Student: The target is the bacterial UPF0235 protein C4532_01160: MAYLQGTEQGTVVNVRVQPRSSVNGVAGVADDCLKVRVNAPPIEGAANEACRELLAKAFGIGKARVEILSGSKSRTKRILLKNLDEGTASDRIARLLQEYRPKR

The starting minibinder is: SEFAESLRLMEQRKRALQRILDFLDRNAPDAEKRREAMRAAEEVRRRLESDPRFQSEELRRQRAQLYSILRSISEVVREGEAAEAAAQ

Modelled complex:
Amino acid sequence: MAYLQGTEQGTVVNVRVQPRSSVNGVAGVADDCLKVRVNAPPIEGAANEACRELLAKAFGIGKARVEILSGSKSRTKRILLKNLDEGTASDRIARLLQEYRPKR
Amino acid sequence: SEFAESLRLMEQRKRALQRILDFLDRNAPDAEKRREAMRAAEEVRRRLESDPRFQSEELRRQRAQLYSILRSISEVVREGEAAEAAAQ
């Protein structure tokens, strides 16, 4: 998966955030990024926390294991899923992506 | 060989810690299960630190991986404790 990369510390996810959405959710894959919608005000702390909670739920891990590596003030973020191997991460998100109706 | 055996044992420890972390992810709201996970993790830490075979420079990367998982276990436990305290 181009949006997932395994490392010794876990799996890095390239994420594109659509803030100020009516719902939180995984919104598909585009441009080598996992697209996510967050319902949070457009301030750094709120959107970042909503993103961490969404990814924790989507990948089935505790929120403490989700760390924003870069892009805290950007819609495009690199996020580490600590100690989650790429194969497991891929399996867990693939089911969610099959339920999402992909556009484009 | 001794090095190959040490690698195998460290991989076994890594898988054990990963199972503990997975258990904790599913059970972190339960204080008794958080304590159970922490006790199991500390036993693995003790065995890692007490065996001279695992202290060599050649195994530095493998040790770092184990400590990274131990750190994640502690962080999830602390998150669960904080959530419990806030609910009171």

Where do they meet?

Tutor: At the target's helical K63, A64 and R65, strand residue K82, and loop residues including E8, I61, G62 and N83. The binder uses helices 1 and 3. All structures and binding changes here are computed predictions, not observations.

Student: What is the verdict on the binder mutations E11R and V77A together?

Tutor: Favourable; predicted binding goes up. Neither position, in helices 1 and 3, touches the target steadily before or after, so contacts don't explain the gain. This becomes the parent, the design on which further mutations are made.

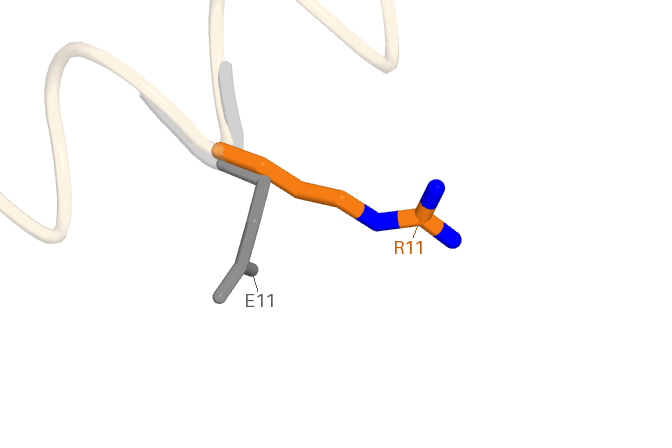
E11R, with no target residue near enough to draw; close-ups show old side chains in gray, new ones in orange and target residues in blue. These views use one predicted model apiece and draw its polar contacts as dashes; the text follows the consensus of the predictions, so the two can differ.

Student: Does L21I with R61E make the binder stick better?

Tutor: No, modelled binding is far worse. In helix 1, I21 still packs against target R65, as leucine does. But in helix 3, R61's salt bridge to target E8 gives way to two neighbouring negative charges. Repulsion is the likely cause, though the mutations aren't separated.

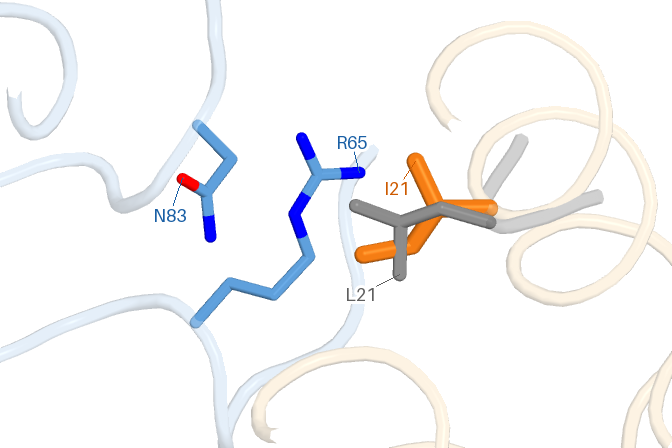
L21I beside target R65 and N83.

Student: Say we introduce I69V and E79L. Gain, loss or no real change?

Tutor: A large predicted loss, with no reliable binding arrangement. In the parent's helix 3, I69 rests against target N83, while E79 lies against target K63 and A64 and hydrogen-bonds to their backbone. Leucine's side chain cannot make those bonds, which may explain it.

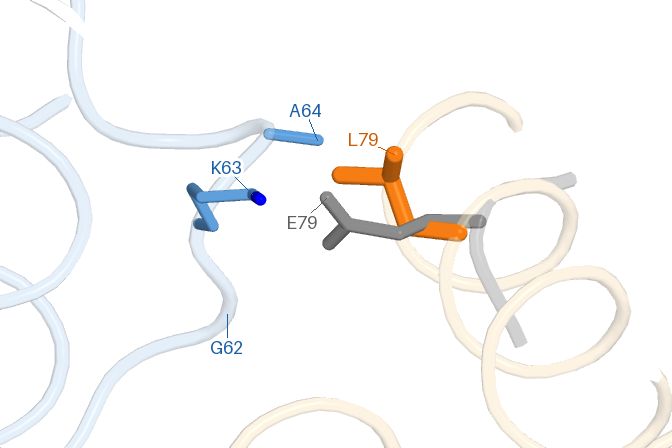
E79L overlaid on the parent's pose, with target G62, K63 and A64.

Student: Does binding rise after E79N alone?

Tutor: No, it is predicted to fall sharply, and the binder cannot be placed with confidence. Asparagine can hydrogen-bond, but it is shorter and uncharged. Target K63 and A64 begin a helix, where exposed backbone NH groups probably suit glutamate's carboxylate.

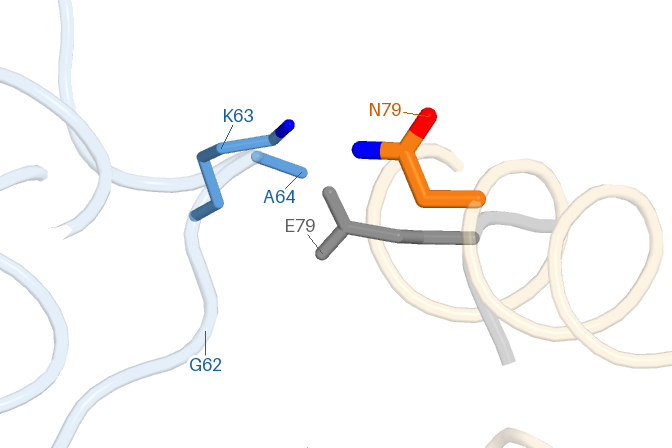
E79N with target G62, K63 and A64.

Student: R61I with E79Q would impair recognition of the target. True?

Tutor: True, severely so in the prediction, and the pose is uncertain. Isoleucine cannot form the salt bridge to target E8, and glutamine keeps E79's length without its charge. Either could be responsible.

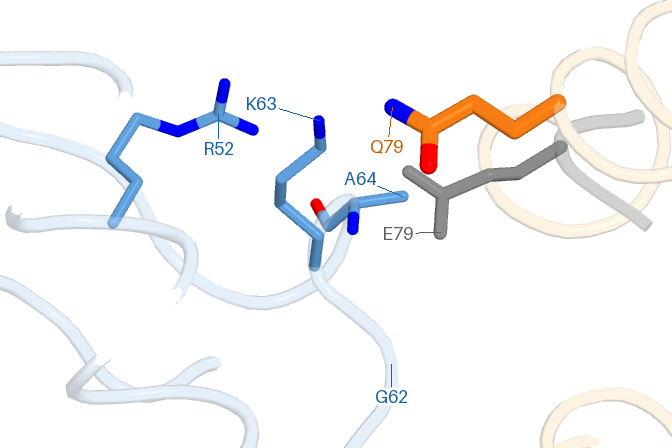
E79Q with target R52, G62, K63 and A64.

Student: Is the I69V, R71K variant a stronger binder than the parent?

Tutor: Yes, it is predicted to be stronger. The smaller V69 only grazes target N83, where isoleucine packs against it, and position 71, also in helix 3, has no lasting contact either way. Contacts offer no clear reason, and neither mutation can take sole credit. Both carry forward.

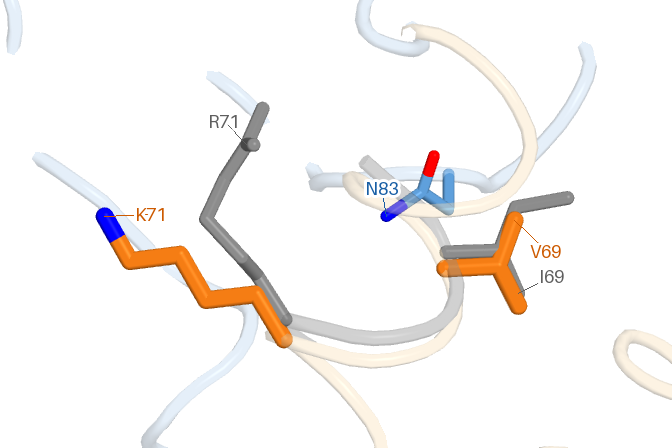
I69V and R71K with target N83.

Student: How would you judge L21Q with E79Y?

Tutor: Very unfavourable; computed binding drops, and no dependable pose emerges. Glutamine puts a polar group where leucine packs against target R65, and tyrosine replaces the carboxylate at the target's K63 and A64 with a bulky ring. Both plausibly hurt.

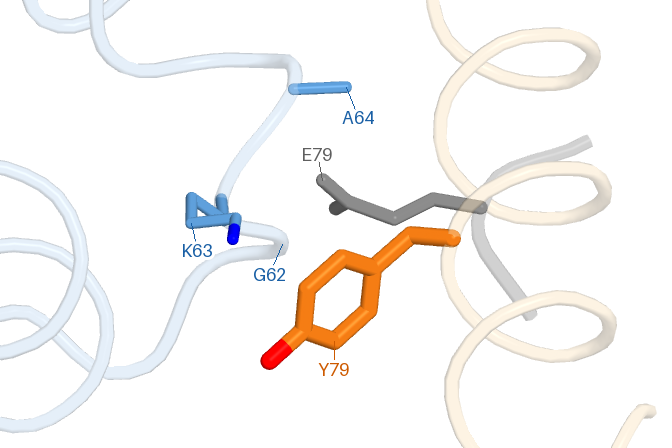
E79Y overlaid on the parent's pose, with target G62, K63 and A64.

Student: Do A28P and V69I improve binding?

Tutor: No, predicted binding is much worse, with the placement unresolved. A28 lies in a loop without steady target contact. Isoleucine at 69 is compatible with earlier designs, packing against target N83, so I suspect proline distorts the loop, but this trial cannot establish that.

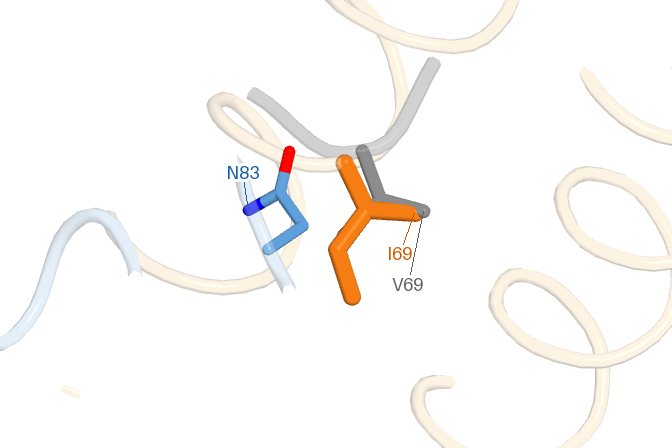
V69I next to target N83.

Student: Gain, loss or no change for R61L alone?

Tutor: A large modelled loss. The salt bridge to target E8 disappears, and leucine finds no steady partner. Binder D22 gains a salt bridge to target R65, evidently without compensating. As with glutamate and isoleucine here, the result suggests that E8 wants a positive partner.

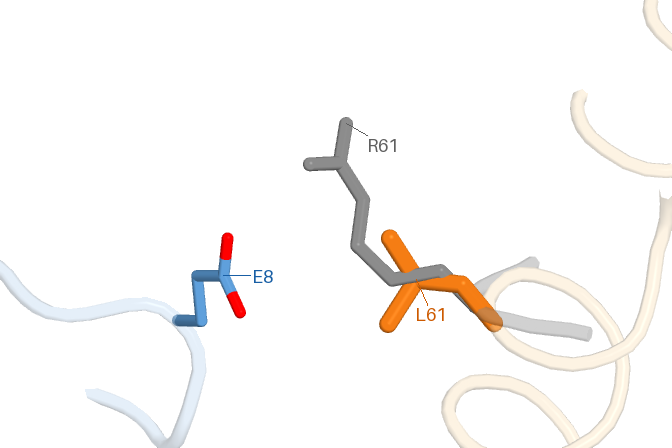
R61L near target E8.

Student: Does binding rise with E75D?

Tutor: Yes, the prediction rises, and this becomes the parent. In helix 3, E75 forms a salt bridge with target K82, whereas the shorter aspartate only brushes K82 and A64. That bridge appears dispensable, although the contacts don't show why shortening helps.

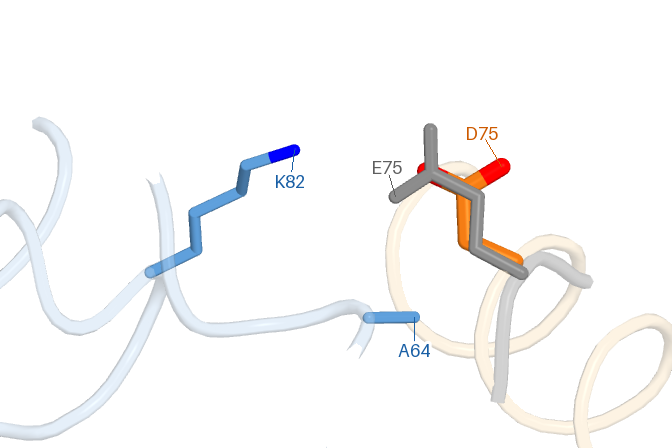
E75D with target A64 and K82.

Student: Is it true that R13L with P29G impairs recognition?

Tutor: Not true; predicted recognition stays about steady. Position 13 in helix 1 and position 29 in a loop have no stable target contact before or after. The parent stays.

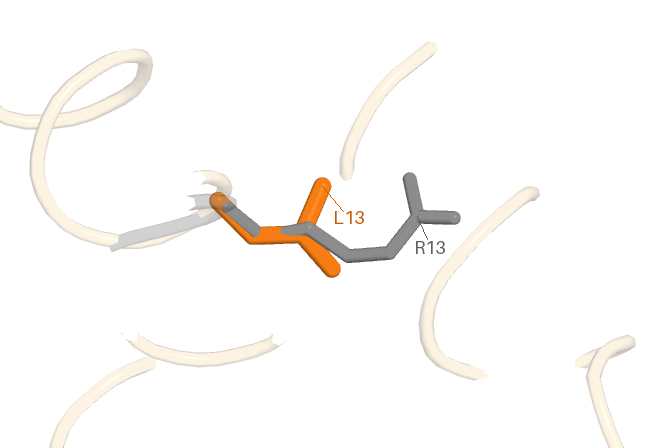
R13L, with no target residue close enough to draw.

Student: Is R13L with I20T stronger than the parent?

Tutor: No, roughly equivalent in the prediction, so neither is kept. Threonine is smaller and more polar than isoleucine, but both helix 1 positions remain without steady target contact.

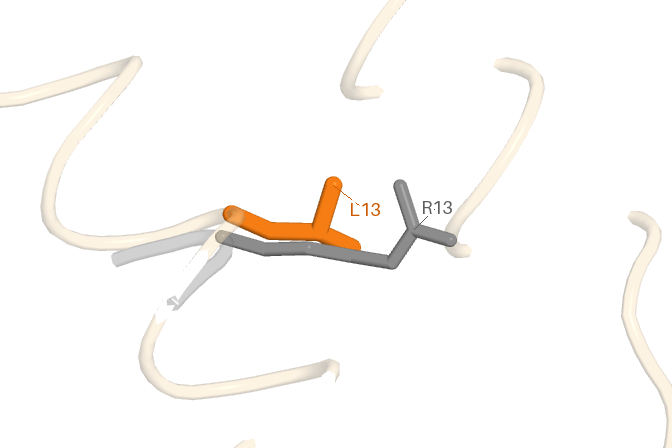
R13L, again with no target residue in range.

Student: What is your verdict on D30S with E58P?

Tutor: Strongly unfavourable; predicted binding goes down. Neither loop position engages the target steadily in either form, so contacts don't account for it. Losing negative charges or constraining a loop with proline might disturb the binder's shape.

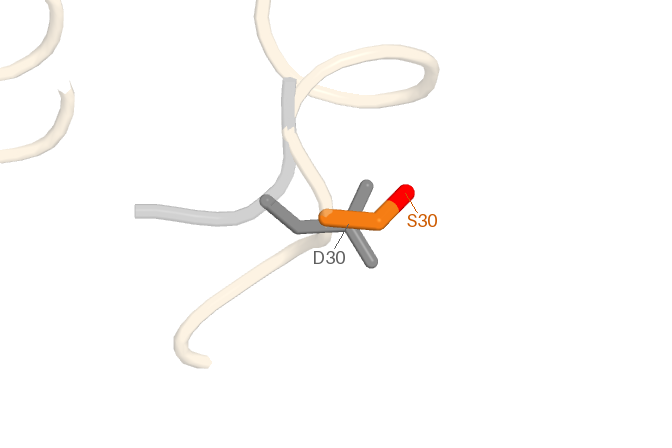
D30S, with no target residue near enough to show.

Student: Does L9V make it stick better?

Tutor: No, modelled binding stays roughly where it is. Both leucine and the smaller valine lack persistent target contact at this helix 1 position. The parent is unchanged.

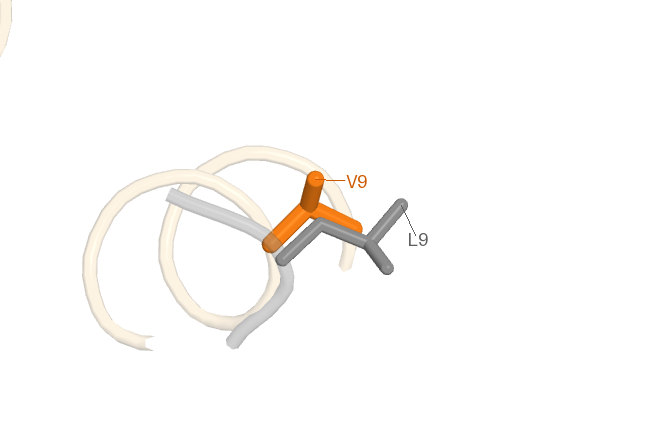
L9V, with no target residue within drawing distance.

Student: Say we make R35A. Gain, loss or neither?

Tutor: A large predicted loss. Neither arginine nor alanine at this helix 2 position contacts the target steadily, so the interface gives no explanation. Arginine may help support the binder's fold.

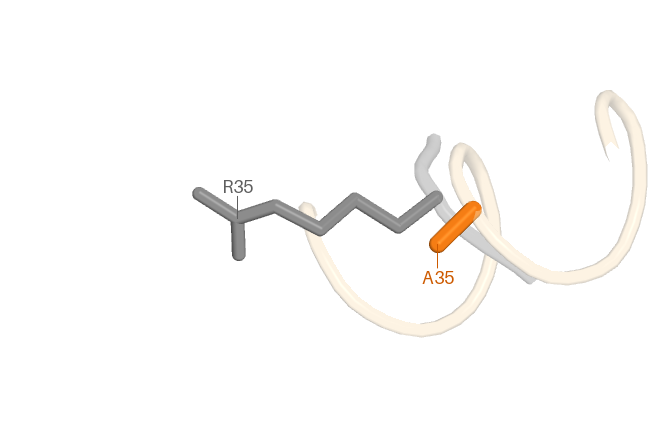
R35A, with no target residue nearby to draw.

Student: Does binding rise after L21F?

Tutor: No, computed binding falls steeply, leaving no trustworthy pose. Leucine packs against target R65, and phenylalanine, though also hydrophobic, may be too bulky and rigid for that space.

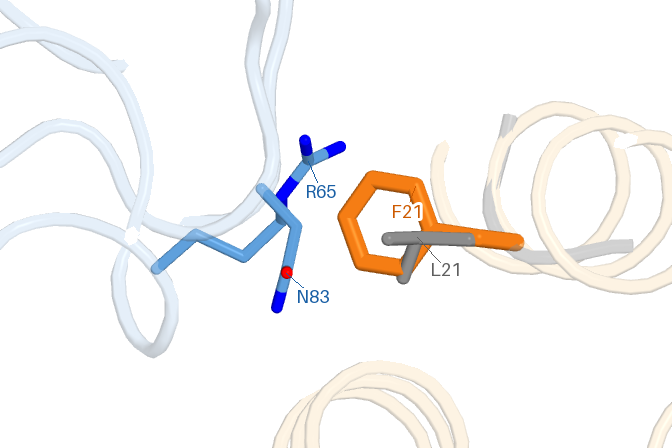
L21F overlaid on the parent's pose, with target R65 and N83.

Student: Which design is best overall?

Tutor: The one carrying E11R, I69V, R71K, E75D and V77A. It is predicted to bind far better than the start, with a confidently modelled interface.

Its sequence is: SEFAESLRLMRQRKRALQRILDFLDRNAPDAEKRREAMRAAEEVRRRLESDPRFQSEELRRQRAQLYSVLKSISDVAREGEAAEAAAQ

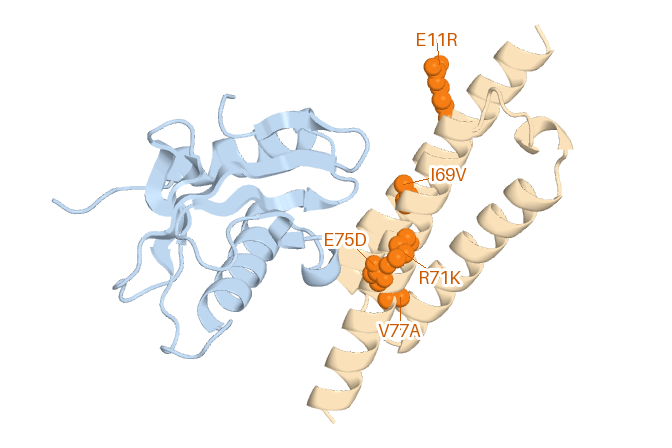
The final complex, with the target pale blue, the binder pale orange and side chains that differ from the start as orange spheres.

Student: What does this target want from a binder?

Tutor: The predictions favour glutamate at binder position 79, bonding to the backbone of target K63 and A64, and arginine at 61, pairing with target E8. Every variant replacing either fares far worse, and E79N and R61L do so alone. At 21, they favour leucine's modest hydrophobic side chain against target R65, and at 75, aspartate over glutamate.

Other contacts in the final model go untested individually. Binder D25 forms a salt bridge with target R65, packs against target I61 and hydrogen-bonds to the backbone of G62, while binder V76 also rests on R65. Target N83 takes hydrogen bonds from binder Q18, S68 and S72, with V69 packed against it in this model.

The predictions argue against neutralising 61 or 79, or placing an aromatic ring at 21. They also favour keeping R35 and being wary of new loop prolines, since mutations away from the interface can be costly too.